The target is the phasin protein from Halomonas.

Target sequence: MTNAFAFDAKQFDTAQLESIFFAPARAFAALSVDFTEKLINTQLEATKAYADINLTQLRSLTEVKDAEGLKSYLEGQQQVVQDLTERLKGDAEKVVTLQQEFAQESQKLTESSIEQAKESAKETSETATKAVKEATPKAK

Starting binder sequence: QAALFILSMISFFKQFSNQRENIAERRLKAFKEDGDGDEEIIEEISRKIKGFKKEYQELQARFFKIFLRFAAQ

Predicted starting complex, target first:
Amino acid sequence: MTNAFAFDAKQFDTAQLESIFFAPARAFAALSVDFTEKLINTQLEATKAYADINLTQLRSLTEVKDAEGLKSYLEGQQQVVQDLTERLKGDAEKVVTLQQEFAQESQKLTESSIEQAKESAKETSETATKAVKEATPKAK
Amino acid sequence: QAALFILSMISFFKQFSNQRENIAERRLKAFKEDGDGDEEIIEEISRKIKGFKKEYQELQARFFKIFLRFAAQ
Repeated sequence: MTNAFAFDAKQFDTAQLESIFFAPARAFAALSVDFTEKLINTQLEATKAYADINLTQLRSLTEVKDAEGLKSYLEGQQQVVQDLTERLKGDAEKVVTLQQEFAQESQKLTESSIEQAKESAKETSETATKAVKEATPKAK
Repeated sequence: QAALFILSMISFFKQFSNQRENIAERRLKAFKEDGDGDEEIIEEISRKIKGFKKEYQELQARFFKIFLRFAAQ
């Protein structure tokens, strides 16, 4: 009884807390950093593309010399709107995909952490049972 | 994180479209004051600028709906 209670207290030592809590917590942090990196890279690429489109259109606008030129510039804007719309759809799809990947990896990590906690609890129970059995040596 | 990306894209859209539309409007005003182009061309240009302002606002609104979807999660 006493040895079983003392041994049960040992199951929450530093090594078990590392395996059950701190290692999985670090893994979630690493996964979060990876997702954030991919999202930032997507944002930078999209921002550059939008800026390049804007600069090209600004240069075209600075070359306009009269009302007819401005009319011609505006007629070209229909294609720019279409191109931008398709780019934005693609970027939104990339973000959705990245979010789904993060959710899937997070779920896998959670399931692995739960299974590891179950195995740790089983080992603690088996060790406690073994310690009780060995603490009663009167089997003679 | 995904919501912040969407919000930043909305901001870039607003900035980029407003900049070009404002320049186009100032150019139109200058041409009108200089008597460049007849009244029909000036009115057509004005309608096109207004139309593209609306198109860009609608595109921005679609992106904002995507932001709300992510923010609700």

All structures and binding effects described here come from computation rather than measurement.

## Mutant 1

Owing to M9I/F63Y, the complex is predicted neither to strengthen nor to weaken, so the starting binder remains the parent sequence. Binder Ile9 rests on target Tyr50 as methionine did, and Tyr63 keeps the contact with target Leu88. Both swaps preserve a nonpolar surface, which may explain the tolerance.

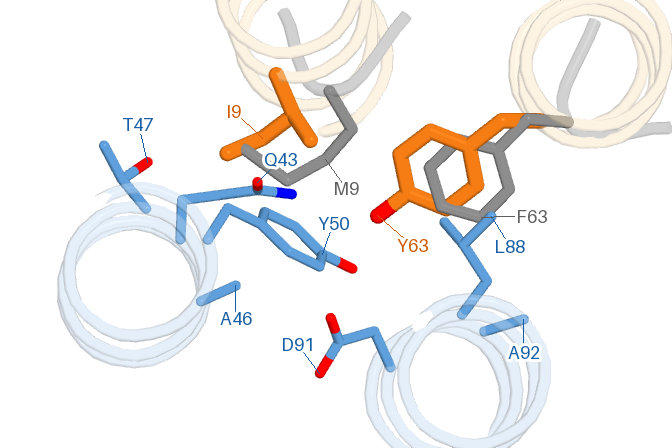
M9I/F63Y near target Tyr50 and Leu88, with old side chains gray, new ones orange and target residues blue. Only one of the repeated predictions is pictured each time, with dashes for its possible hydrogen bonds; a bond that most other predictions lack is treated as absent in the text.

## Mutant 2

F13Q/I41L makes predicted binding no different and is not retained. Binder position 13 trades packing against target Leu84 and Leu88 for a hydrogen bond to Asn54, while Leu41 adds target Lys71 to its contacts with Ala67 and Glu68. Gains and losses may roughly cancel.

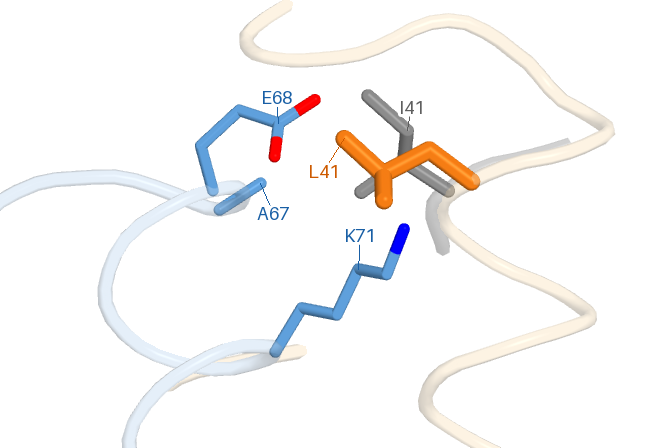
I41L beside target Ala67, Glu68 and Lys71.

## Mutant 3

Applied to the parent sequence, F12T/L28I/I42F/I45W strongly disfavors modelled binding. Binder Thr12 only grazes target Thr47, against which phenylalanine packed. Ile28 and the bulky Trp45 keep their predecessors' target partners, and Phe42 finds no lasting one. Lost nonpolar surface or crowding could be responsible, but the four swaps cannot be separated.

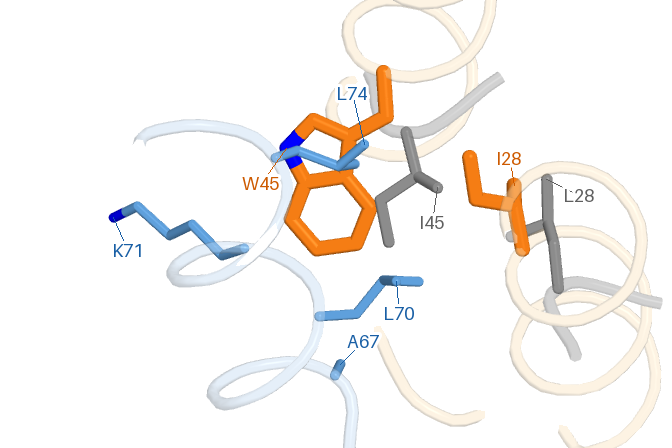
I45W and L28I with target Ala67, Leu70, Lys71 and Leu74.

## Mutant 4

When F13R/D36N enters the binder, predicted affinity falls sharply. No reliable bound arrangement emerges, so the new contacts are unknown. Binder Phe13 lay against target Leu84 and Leu88, and loop residue Asp36 against target Asp66. Since glutamine was tolerated at position 13, placing a charge near those leucines is a plausible cause.

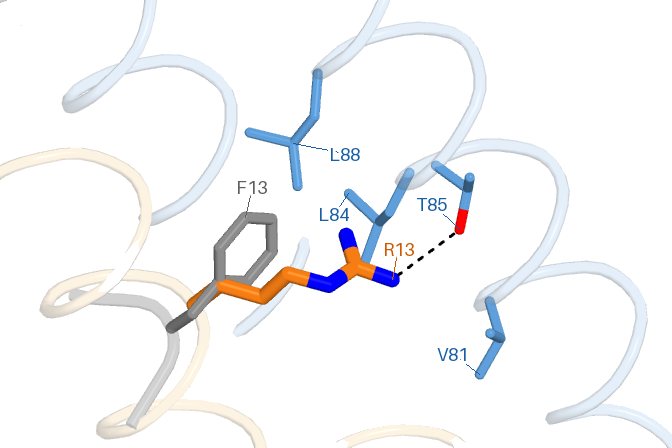
F13R near target Val81, Leu84, Thr85 and Leu88.

## Mutant 5

The predicted effect of I42L/F52L on binding is positive, and this mutant becomes the parent sequence. In the binder's second helix, Leu42 stays at the fringe of target Ala67. Phe52 covered target Leu74, Gln77, Gln78 and Val81, whereas Leu52 keeps only Gln77. Elsewhere, binder Gln1 reaches target Leu39 and binder Lys48 reaches target Glu75. A smaller side chain may let the helices settle better, although the contacts offer no clear explanation.

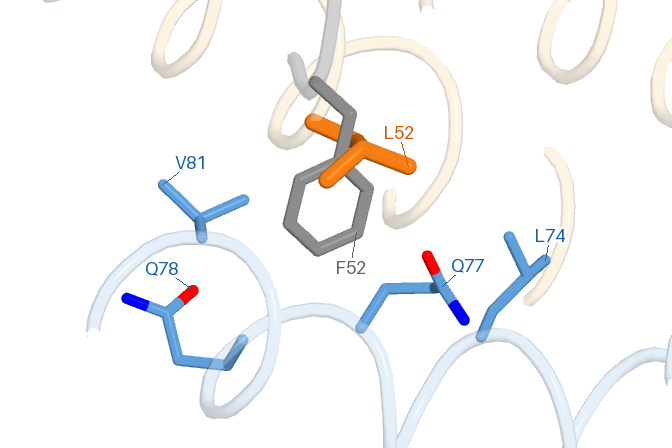
F52L among target Leu74, Gln77, Gln78 and Val81.

## Mutant 6

With I6M/I45L, the modelled complex stays about as stable as before, and the parent sequence stands. Binder Met6 loosens the contact with target Ala92, while Leu45 preserves packing against target Ala67, Leu70, Lys71 and Leu74. This largely nonpolar patch appears to accept either isomer.

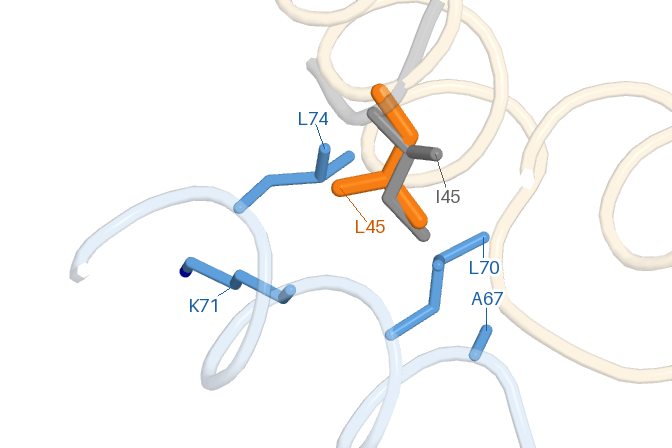
I45L against target Ala67, Leu70, Lys71 and Leu74.

## Mutant 7

R20M/L28T makes predicted binding weaker. Binder Arg20 donated hydrogen bonds to target Asn54, Tyr73 and Gln77 and lay along Gln57 and Leu58. Methionine forms none of these bonds and merely brushes Leu61 and Tyr73. Binder position 28 is marginal to target Leu70 before and after, so the lost polar network is the likelier cause.

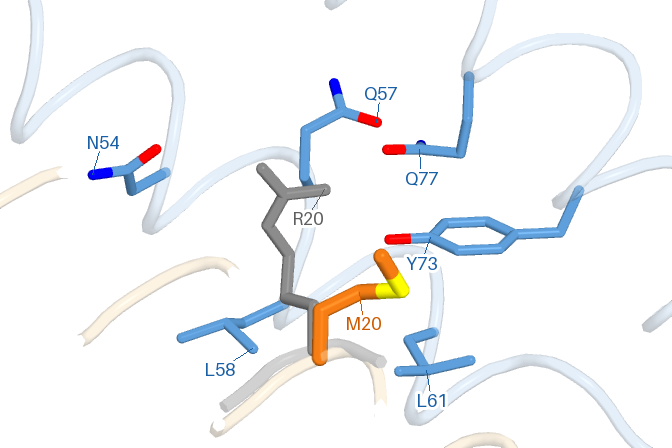
R20M near target Asn54, Gln57, Leu58, Tyr73 and Gln77.

## Mutant 8

On the parent sequence, S8N/L42M is predicted to be binding-neutral and is set aside. Binder Asn8 packs against target Gln43, and Met42 against target Ala67, where the shorter residues made only glancing contact. Closer contact at these peripheral sites seems to add little.

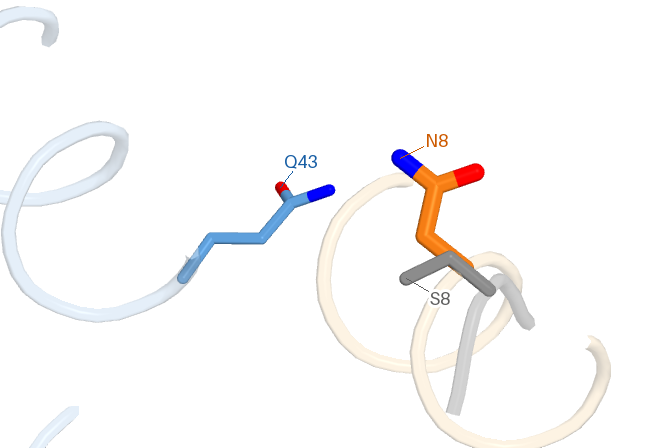
S8N beside target Gln43.

## Mutant 9

When the binder takes on R20Q/A24L/R26E/Y56N, expected affinity falls. Binder Gln20 still hydrogen-bonds to target Tyr73 and Gln77 but loses Asn54, Gln57 and Leu58. Asn56 gives up the tyrosine's packing on target Val81 and Leu84, and position 26 has no steady target partner either way. Leu24 gains packing against target Leu61, Leu70, Tyr73 and Leu74, but any benefit is apparently outweighed.

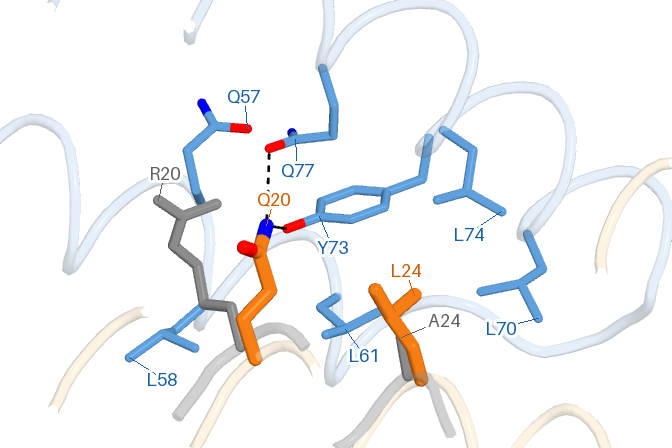
R20Q and A24L near target Leu58, Leu61, Tyr73, Leu74 and Gln77.

## Mutant 10

The computed effect of F31Y/L59Y on binding is negative. Binder Tyr31 gains a hydrogen bond to the backbone of target Asp66 but loses Val64 and Lys65 in the same loop. Tyr59 shifts from target Leu84 and Leu88 toward Val81, keeping Thr85. One new hydrogen bond probably cannot repay the disturbed packing at two sites.

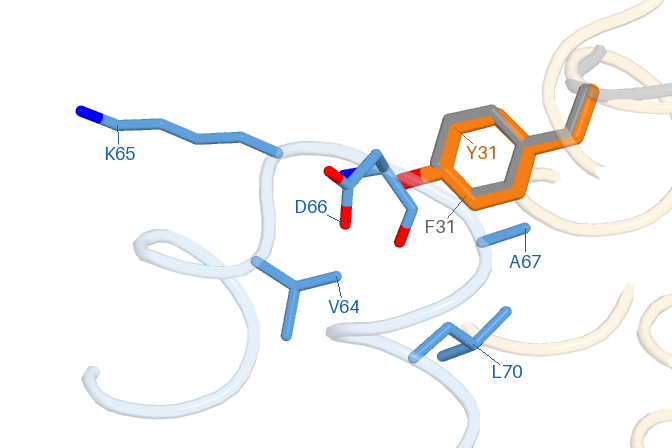
F31Y against target Val64, Lys65, Asp66, Ala67 and Leu70.

## Mutant 11

Owing to M9R/Q19L/I23V/L28M, the complex is predicted to weaken. Binder Arg9 keeps target Tyr50 and Leu88 and adds a hydrogen bond to Thr47. Leu19, Val23 and Met28 retain the earlier contacts with target Leu58, Leu61 and, faintly, Leu70, respectively. Burying a charge at position 9 may be costly, though binder Arg20 also loses its bond to target Tyr73.

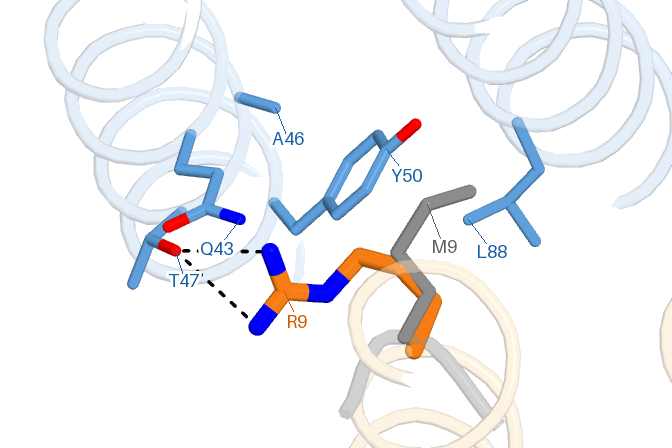
M9R near target Thr47, Tyr50 and Leu88.

## Mutant 12

S8T/R20I/D36A/E55W makes modelled binding weaker. Binder Ile20 preserves packing on target Gln57 and Leu58 but none of the arginine's hydrogen bonds. Ala36 releases target Asp66, Trp55 exchanges a hydrogen bond to target Gln78 for packing on Val81 and Gln82, and Thr8 remains peripheral. Nonpolar contact seems a poor substitute for these polar interactions.

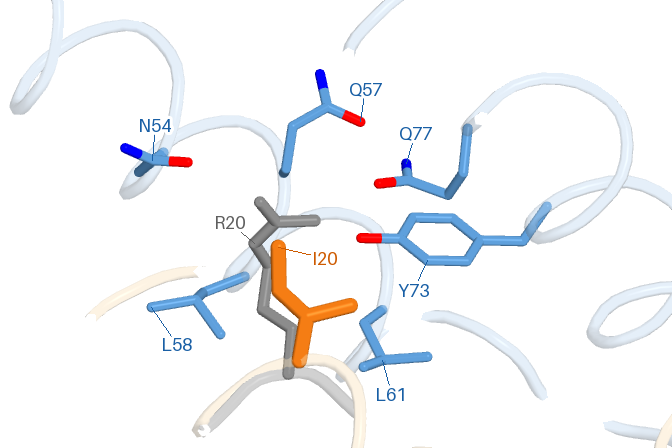
R20I near target Asn54, Gln57, Leu58, Tyr73 and Gln77.

## Mutant 13

Applied to the parent sequence, Q1M/R20Y is predicted to disfavor binding severely. Binder Met1 keeps target Leu39 and adds Phe35, but Tyr20 only skims target Leu61, Tyr73 and Gln77. A rigid ring presumably cannot reproduce the reach and hydrogen bonding of arginine.

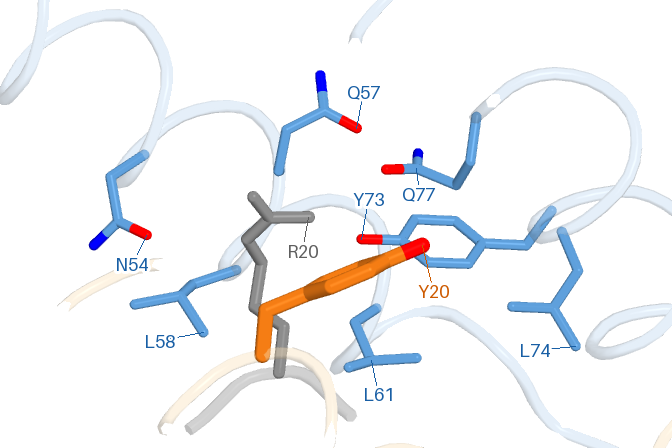
R20Y near target Asn54, Leu61, Tyr73 and Gln77.

## Mutant 14

With M9L/F13Q/A24L/I41L in the binder, predicted affinity rises, giving a new parent sequence. Binder Leu9 keeps target Tyr50 but releases Leu88. Leu24 packs against target Leu61, Tyr73 and Leu74, which were largely beyond alanine's reach, and Leu41 adds target Lys71. Gln13 leaves target Leu84 and hydrogen-bonds to Asn54 as binder Arg20 loses that bond, while binder Phe16 gains target Leu55 and Leu58.

F13Q/I41L was neutral on the starting binder, so the added packing of Leu24 is an attractive explanation, although no mutant isolates it.

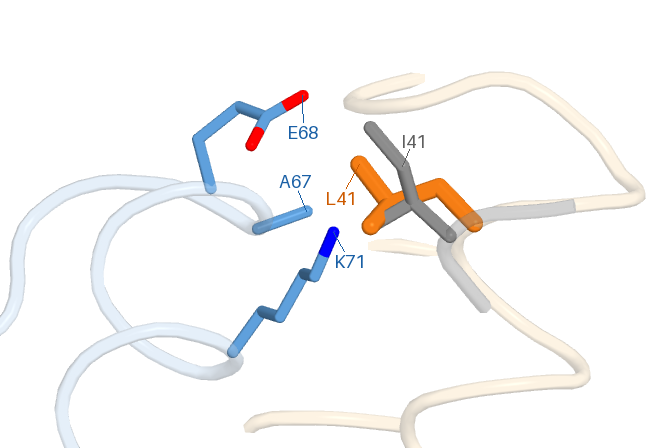
I41L alongside target Ala67, Glu68 and Lys71.

## Mutant 15

The predicted effect of E55S/F70I on binding is neutral, and neither swap is kept. Binder Ser55 hydrogen-bonds to target Gln78, where glutamate packed, and still meets Val81. Ile70 keeps target Val95 but loses Val96 and Gln99. New contacts from binder Ala2 to target Leu39 and Gln99 may compensate.

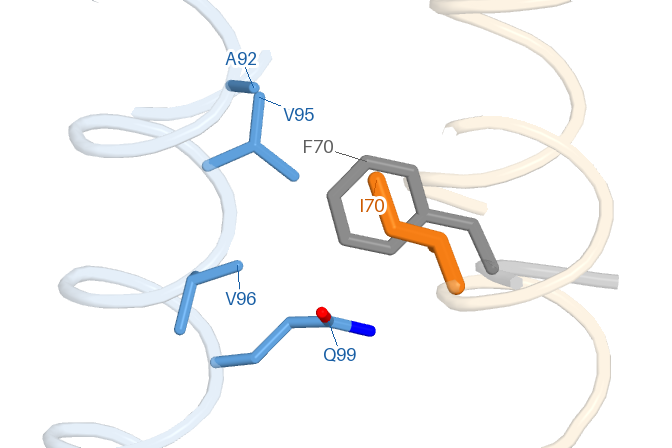
F70I near target Val95, Val96 and Gln99.

## Mutant 16

Owing to Q1Y/F16Y/L41R/Y56L, the modelled complex weakens greatly, and the binder can no longer be placed with confidence. In the parent sequence, Gln1 met target Leu39, Phe16 lay against target Ala51, Asn54, Leu55 and Leu58, Leu41 against Ala67, Glu68 and Lys71, and Tyr56 against Val81 and Leu84. A buried hydroxyl at position 16 or a charge near target Lys71 could be harmful, but the cause remains unresolved.

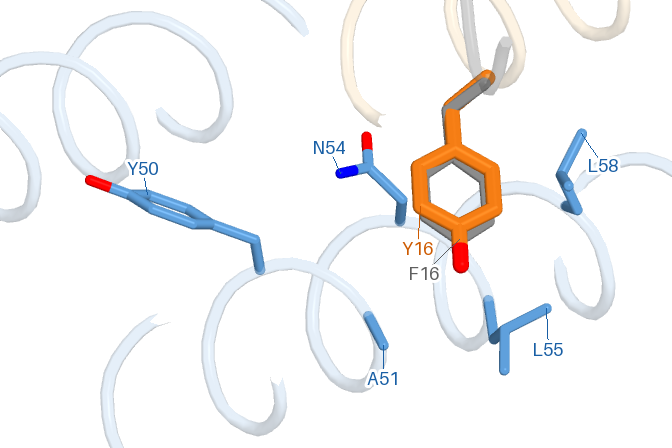
F16Y among target Tyr50, Ala51, Asn54, Leu55 and Leu58.

## Mutant 17

D36N/L52N leaves predicted binding essentially unchanged and is not retained. Binder Asn36 keeps target Asp66 and adds a hydrogen bond to the Ala67 backbone, while Asn52 touches target Leu74 as well as Gln77. The tolerance of D36N here points further toward F13R as the liability in mutant 4.

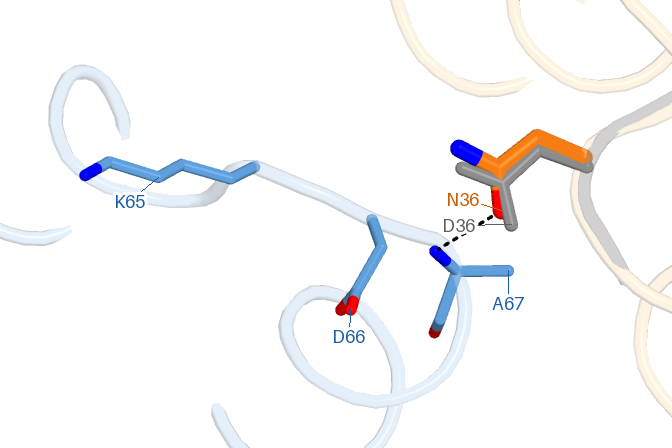
D36N beside target Lys65, Asp66 and Ala67.

## What the target favors

The best design by prediction is mutant 14, which combines I42L/F52L with M9L/F13Q/A24L/I41L.

Final binder sequence: QAALFILSLISFQKQFSNQRENILERRLKAFKEDGDGDEELLEEISRKIKGLKKEYQELQARFFKIFLRFAAQ

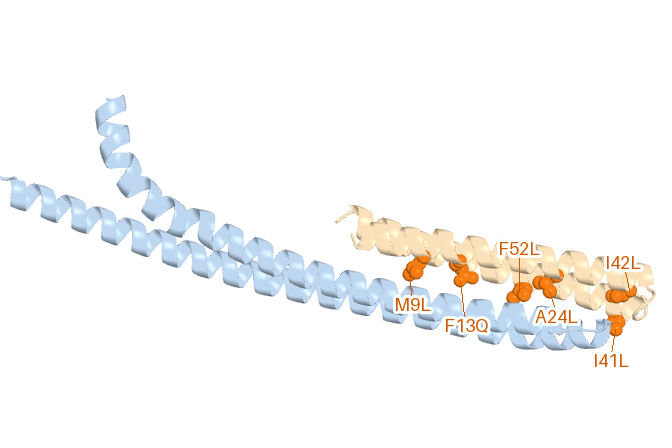
The final complex, with the target pale blue, the binder pale orange and side chains that differ from the start as orange spheres.

The predictions favor two binder helices presenting a long, mostly nonpolar face. On the first, Phe5, Leu9, Phe12 and Phe16 cover the target from Gln43 to Leu58, Leu24 meets target Leu61, Tyr73 and Leu74, and Phe31 lies on the loop around target Asp66. On the second, aliphatic residues at 41 and 45 suit the patch around target Ala67 and Lys71, while Tyr56 and Leu59 cover target Val81, Leu84 and Thr85. Position 52 appears to need no aromatic ring, accepting leucine or asparagine.

Among polar residues, the predictions most consistently support binder Arg20: every mutant replacing it fares worse, though each carries other swaps. Binder Gln13 supplies a hydrogen bond to target Asn54, and binder Arg27 bonds to the backbone of target Leu61 and Val64. Binder positions 8, 36 and 70 tolerate some variation.

With the caveat that swaps were always combined, the predictions argue against arginine at binder positions 9, 13 or 41, tyrosine at 16, 31 or 59, tryptophan at 45, and smaller replacements for Phe12 or Tyr56.